Q: Which surface of the target does this 92-residue minibinder cover? The target is a bacterial polymerase nucleotidyl transferase domain-containing protein.

Target sequence: MPLGLNVDGNRLRDLCRRYRVAKLELFGSRAKGTARADSDVDLLVTFETGQTPGLEFFGLAMDLEALFEHPVDLFTRSSVERSPNPIKRQSILASTEPLYDRAA

Starting binder: MSKRERIKLLYRLYKKQDEESLREFKKAAREFVRELDLDDFSPEQLIFMLEKFKEMGMTELVKAMAEKILSEADAYGYSEKVKERIREIANS

Folding the sequences together gives this model.
């Protein structure tokens, strides 16, 4: 469990299964170990093939926010990989920490 | 209103499904599209959103959203298949 977060692993797994999440990764200050106690939770999500939601993506973000009890910024990993901004890609993708992996 | 707060409002209004919430949803959806950033979403997510807005009868919003997406699609490496699907939704 990342520093400064106290999350019930069963609730996280149940939430990820409900939304057909294949992988959830932490990035940003919390993944780098520089976060304050009140820092946002920055998350990358990968959905199971063909299961990427539309508006329910926002529902996942709100449910994660309730679970983590901090504001959540949620992005798909593929949207970050597609960004034409190389600084954003490097900043985010170089330092991630897994929180959930359906295959694990 | 922050981007995060606008997104939360949009989703909550979507889930309520009454007449007043639908009217407010349309207002929130227009602001969401005005502020849309392709860095925030994958093309699959955008297509599903377009399809949902179309199902809700928001024809002009769908056209505006599609135009905005297509204007930046090449910069984000969208395939021709993805672009054609977006055009289909906007014109159907």
């Amino acid at each position: 469990m990342p520093l400064g977060l106290n999350v019930d692993g069963n609730r996280l797994r149940d939430l990820c299964r409900r939304y057909r999440v294949a992988k959830l990764e932490l990035f940003g200050s919390r993944a780098k170990g520089t976060a304050r106690a009140d820092s946002d939770v920055d998350l990358l999500v990968t959905f199971e093939t063909g299961q990427t939601p539309g508006l329910e993506f926002f529902g996942l973000a709100m449910d994660l926010e309730a679970l983590f009890e901090h504001p959540v910024d949620l992005f798909t990993r593929s949207s970050v990989e597609r960004s034409p901004n190389p600084i954003k890609r490097q900043s985010i993708l170089a330092s991630t920490e897994p929180l959930y992996d359906r295959a694990a | 209103m922050s981007k995060r707060e606008r997104i939360k409002l949009l989703y909550r209004l979507y889930k309520k499904q009454d007449e007043e919430s639908l009217r407010e949803f349309k207002k929130a959806a227009r602001e969401f599209v005005r502020e849309l950033d392709l860095d925030d979403f994958s093309p699959e997510q955008l297509i599903f959103m377009l399809e949902k807005f179309k199902e809700m009868g928001m024809t002009e919003l769908v056209k505006a959203m599609a135009e905005k997406i297509l204007s930046e699609a090449d910069a984000y490496g969208y395939s021709e298949k993805v672009k054609e699907r977006i055009r289909e939704i906007a014109n159907s």

A: It covers a hydrophobic helical patch formed by target Leu55, Phe57, Phe58 and Met62, the acidic residues around it, and the stretch from Phe75 to Lys88. All structures and outcomes here are computed predictions, plausible but not confirmed by measurement.

Q: Binder Arg4 forms salt bridges with target Asp40 and Asp73 and hydrogen-bonds to the Val72 backbone. Is Arg4Trp likely to gain or lose affinity?

A: Likely to lose a great deal. No reliable pose emerges, but tryptophan cannot replace the charge pairing, which probably matters.

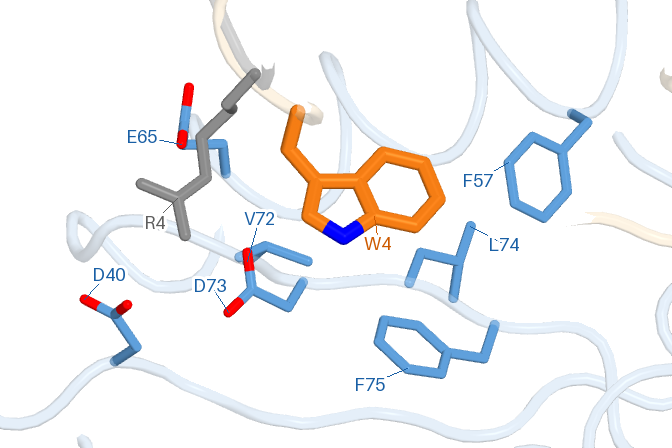
Arg4Trp near target Asp40, Val72 and Asp73, with the old side chain gray, the new one orange and target residues blue. Only one of the repeated predictions is pictured each time, with dashes for its possible hydrogen bonds; some don't hold up in repeat predictions, and the text doesn't count them.

Q: Binder Met49 rests against target Phe58. Where does Met49Trp land relative to the starting design?

A: Far below it in predicted binding, with an uncertain placement. A rigid indole may not fit where flexible methionine does.

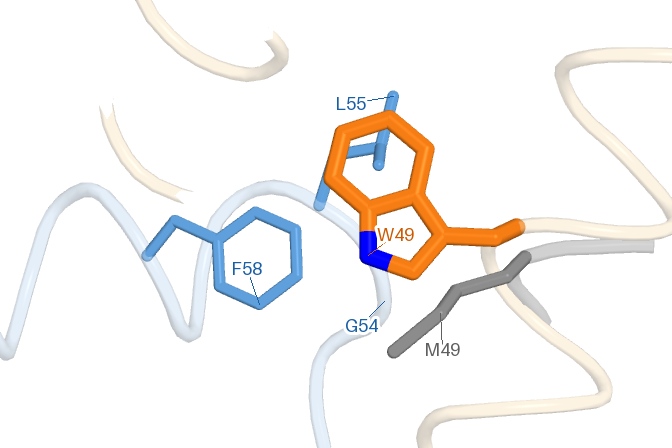
Met49Trp, overlaid on the earlier pose, beside target Gly54, Leu55 and Phe58.

Q: Binder Lys8 touches target Met62 and pairs with Glu65, while binder Glu44 hydrogen-bonds to target Thr52. Is Lys8Glu+Glu44Leu a gain-of-binding variant?

A: No, predicted binding drops sharply, and the pose is unresolved. Repulsion from target Glu65 or the missing hydrogen bond could be responsible; neither edit can be blamed alone.

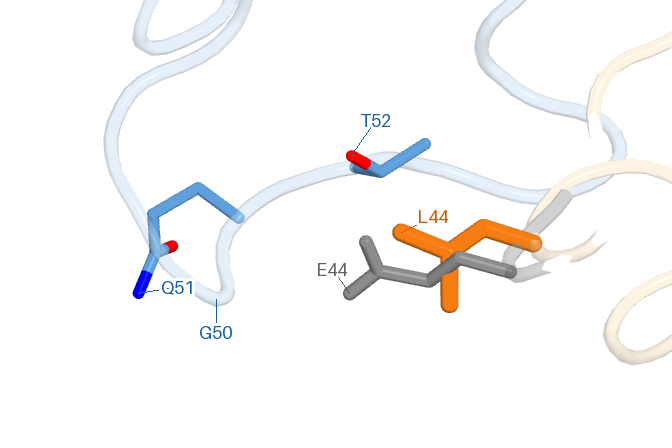
Glu44Leu, overlaid on the earlier pose, beside target Gly50, Gln51 and Thr52.

Q: Binder Ala75, in helix 4, only grazes target Pro84. Is Ala75Ile harmful or helpful to the complex?

A: Helpful, by prediction, and it becomes the current lead. Isoleucine settles against target Pro84, probably burying more of that nonpolar ring. Elsewhere, binder Phe53 reaches target Leu55, while binder Arg4 loses its backbone hydrogen bond.

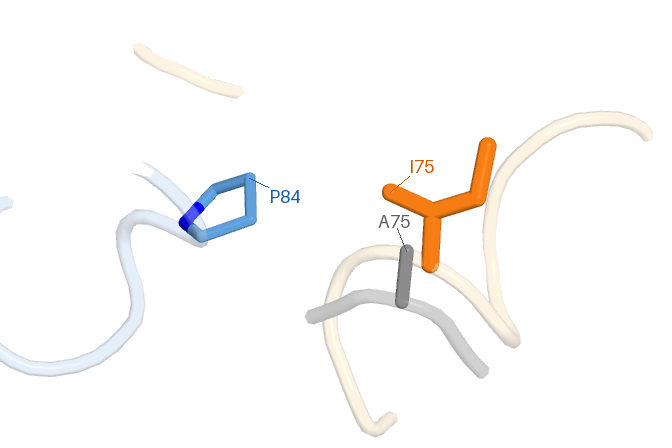
Ala75Ile beside target Pro84.

Q: Binder Ile7, in helix 1, contacts target Phe58. Should affinity rise or fall with Ile7Tyr?

A: It is expected to rise, so this edit joins Ala75Ile in the current lead. Tyrosine meets the same phenylalanine, and its long, flat side chain may cover the ring better. Binder Arg4 regains its hydrogen bond, though some helix 3 contacts drop away.

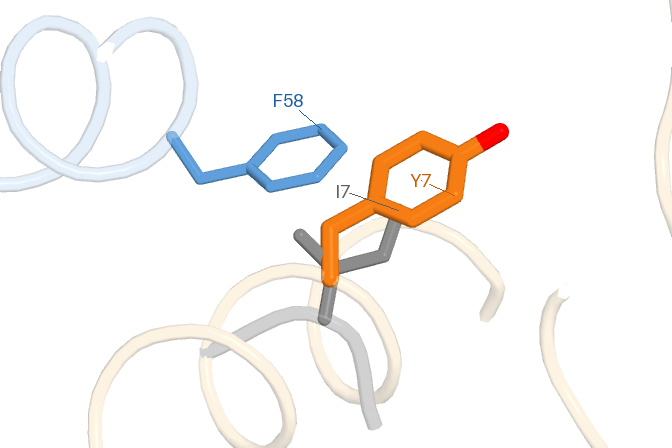
Ile7Tyr beside target Phe58.

Q: Binder Arg4 still holds target Asp40, Asp73 and Val72. On this background, where does Arg4Trp land against the current lead?

A: Below it in modelled binding. Tryptophan now lies against target Phe57, Phe58, Leu74 and Phe75, but that hydrophobic contact apparently cannot repay the lost salt bridges and hydrogen bond.

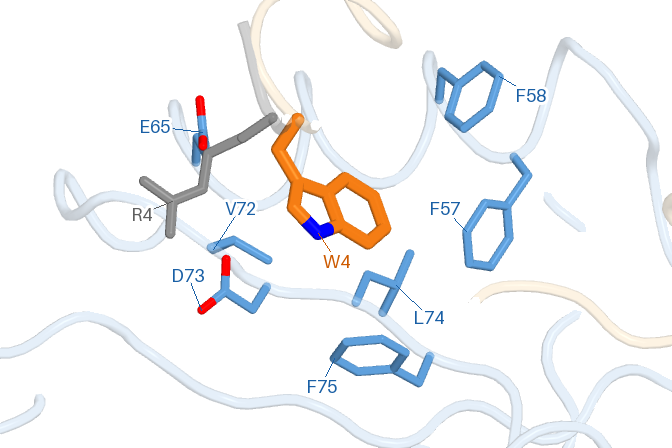
Arg4Trp among target Phe57, Phe58, Asp73, Leu74 and Phe75.

Q: Binder Tyr14, further along helix 1, leans on target Leu55. Does Tyr14Gln count as a gain in binding?

A: No, a predicted loss. Glutamine still reaches the leucine, but binder Tyr11 no longer does, and binder Lys15 loses its salt bridge to target Glu56. The ring may help position its neighbors.

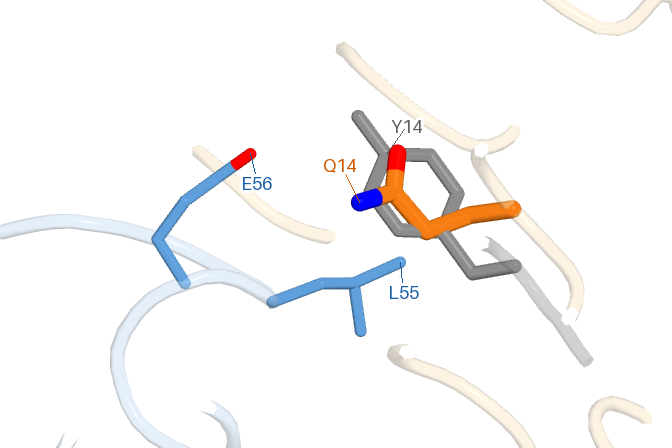
Tyr14Gln beside target Leu55 and Glu56.

Q: Binder Gly77, in a loop, hydrogen-bonds through its backbone to target Arg82. Does Gly77Asp help or harm?

A: Neither; it is predicted to be roughly neutral and is not kept. The bond survives, presumably because it needs no particular side chain.

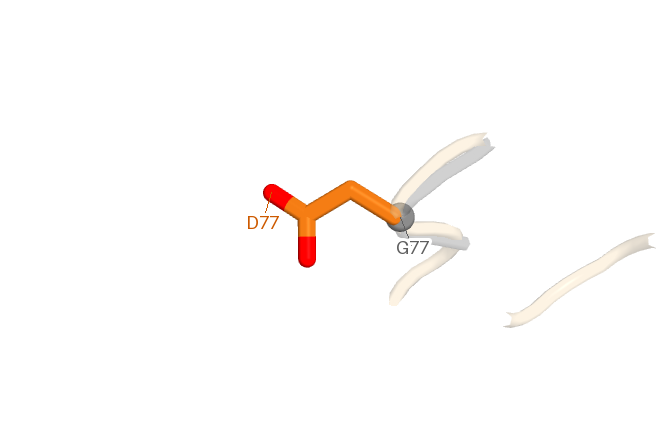
Gly77Asp, with no target residue near enough to draw.

Q: Binder Tyr14 touches target Leu55, and binder Lys15 pairs with target Glu56. Is Tyr14Val+Lys15His likely to gain or lose affinity?

A: Likely to lose heavily, with no dependable pose. Valine is short and histidine mostly uncharged, so both contacts may suffer, though their shares cannot be separated.

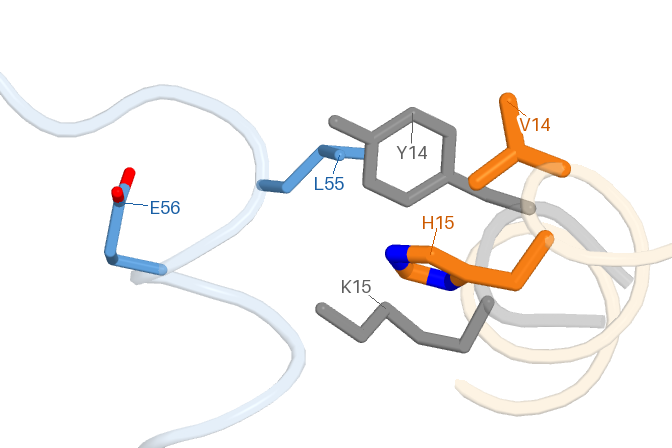
Tyr14Val+Lys15His beside target Leu55 and Glu56.

Q: Binder Tyr11 spans target Leu55, Glu56, Phe58 and Gly59, and hydrogen-bonds to that glutamate. Where does Tyr11Met place?

A: Far below the current lead, as modelled. Methionine keeps much of the packing and touches target Met62, but the hydrogen bond goes, as does binder Lys15's salt bridge. Nonpolar contact alone seems insufficient.

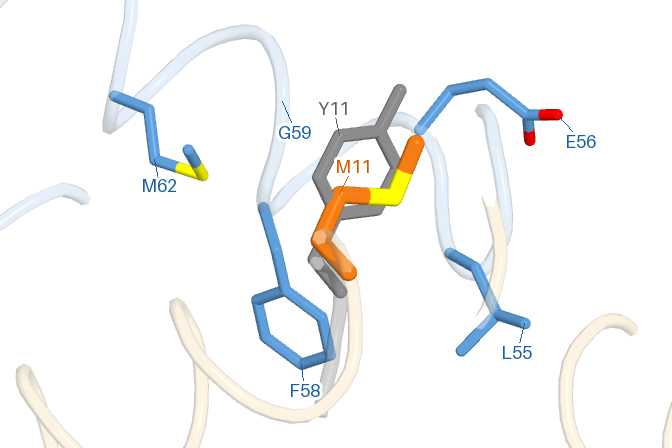
Tyr11Met among target Leu55, Glu56, Phe58, Gly59 and Met62.

Q: Tyr11His puts a different ring on that same patch. Does it gain binding?

A: No, computed binding is much weaker. Histidine bonds to target Glu56 and touches Phe58, Gly59 and Met62, but misses Leu55. Together, these variants suggest the site needs both tyrosine's hydrophobic reach and its polar tip.

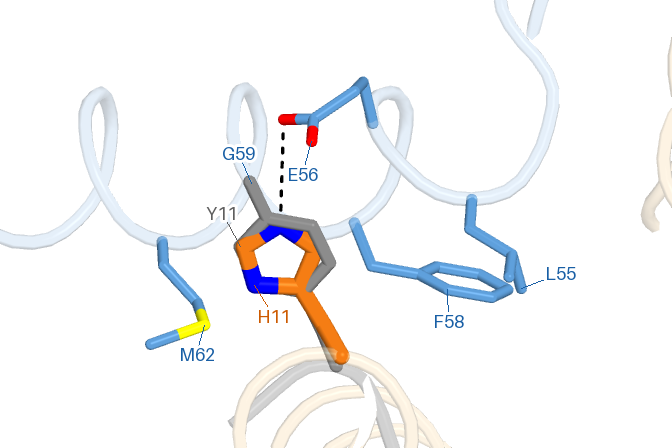
Tyr11His among target Leu55, Glu56, Phe58, Gly59 and Met62.

Q: Returning to binder Tyr14, which sits on target Leu55, is Tyr14Lys harmful or helpful?

A: Very harmful, by prediction. Lysine keeps that contact and forms a salt bridge with target Glu56, but binder Tyr11 and Lys15 lose their bonds to it. The new charge seems to displace the glutamate's existing partners.

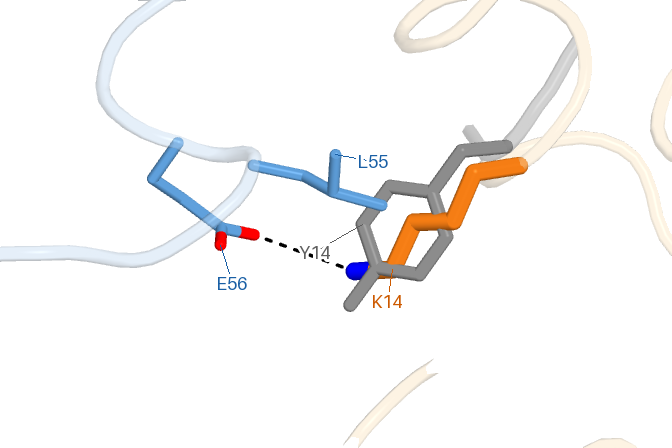
Tyr14Lys beside target Leu55 and Glu56.

Q: The binder's own Asp40, in a loop, just brushes target Phe75 and Ser79. Which way is affinity likely to move with Asp40Tyr?

A: Steeply down, in the prediction. Tyrosine packs against target Phe75, while binder Gln45 leaves target Thr76. The contacts do not explain so large a loss.

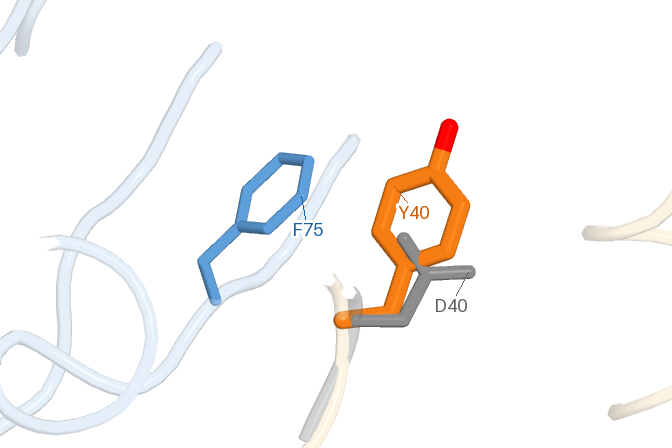
Asp40Tyr beside target Phe75.

Q: Binder Tyr7 covers target Phe58. Where does Tyr7Met stand against the current lead?

A: Below it in predicted binding, despite some added contacts elsewhere. Methionine still touches the phenylalanine but, like isoleucine, offers no flat face, which may be the difference.

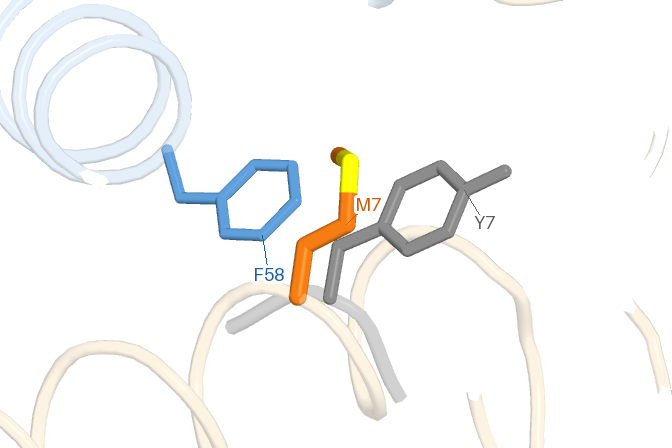
Tyr7Met beside target Phe58.

Q: Binder Ser42, in a loop, hardly reaches target Thr52, Thr76, Ser78 and Ser79, while binder Phe48, in helix 3, lies on target Thr52 and Pro53. Is Ser42Asp+Phe48Gly a gain-of-binding variant?

A: Yes, it gains predicted binding, and both edits enter the current lead. Aspartate hydrogen-bonds to target Thr76, Ser78 and the Ser79 backbone. Glycine only skims target Gly54, while binder Met49 and Lys52 gain contact with target Leu55. A carboxylate suits the hydroxyls and backbone at the start of a helix, but removing the ring may also ease packing, so neither edit gets sole credit.

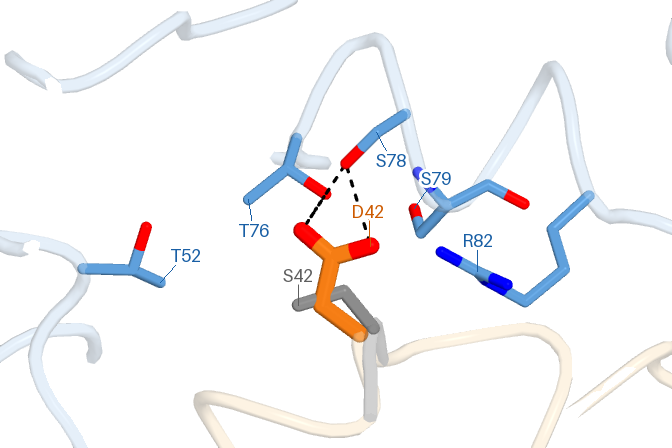
Ser42Asp among target Thr52, Thr76, Ser78, Ser79 and Arg82.

Q: Binder Tyr7 and Phe41 both contact target Phe58. Does Tyr7Arg+Phe41Tyr harm or help the complex?

A: Neither; predicted binding is about level, and the current lead stays. Both new residues keep that contact. Arginine's long chain and flat end may stand in for tyrosine, though the edits could also offset each other.

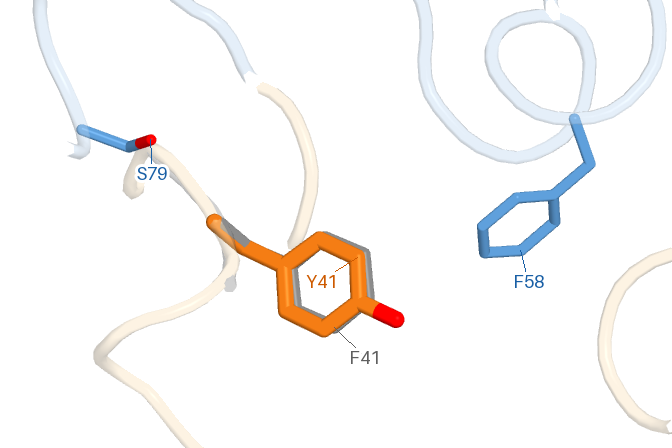
Phe41Tyr beside target Phe58 and Ser79.

Q: Which design is best overall?

A: The one carrying Ile7Tyr+Ser42Asp+Phe48Gly+Ala75Ile. It is predicted to bind far better than the start, with a confidently modelled interface.

Its sequence: MSKRERYKLLYRLYKKQDEESLREFKKAAREFVRELDLDDFDPEQLIGMLEKFKEMGMTELVKAMAEKILSEADIYGYSEKVKERIREIANS

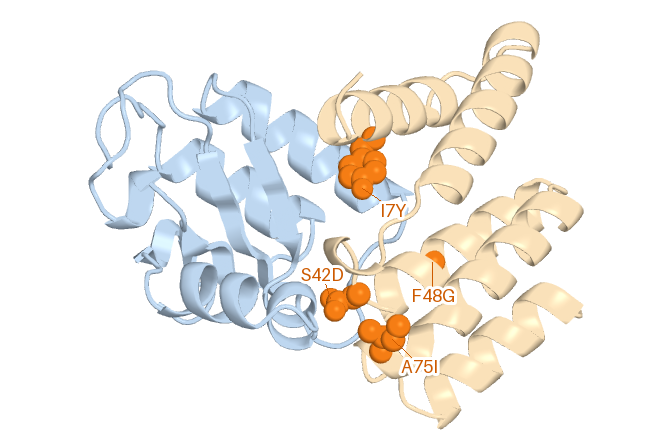
The final complex, with the target pale blue, the binder pale orange and side chains that differ from the start as orange spheres.

Q: What does this target want from a binder?

A: The predictions favor covering target Leu55, Phe58 and Met62 with binder tyrosines at 7, 11 and 14 and a flexible Met49. Around that patch, they favor positive binder residues facing the target's acids: Arg4 for Asp40 and Asp73, and probably Lys8 for Glu65 and Lys15 for Glu56. They also favor binder Ile75 against target Pro84, and binder Asp42, accompanied by Gly48, beside target Thr76 and Ser78.

They argue against bulky aromatics at binder positions 4, 40 and 49, against replacing Tyr11 or Tyr14, and against adding a charge that competes with existing bonds to target Glu56.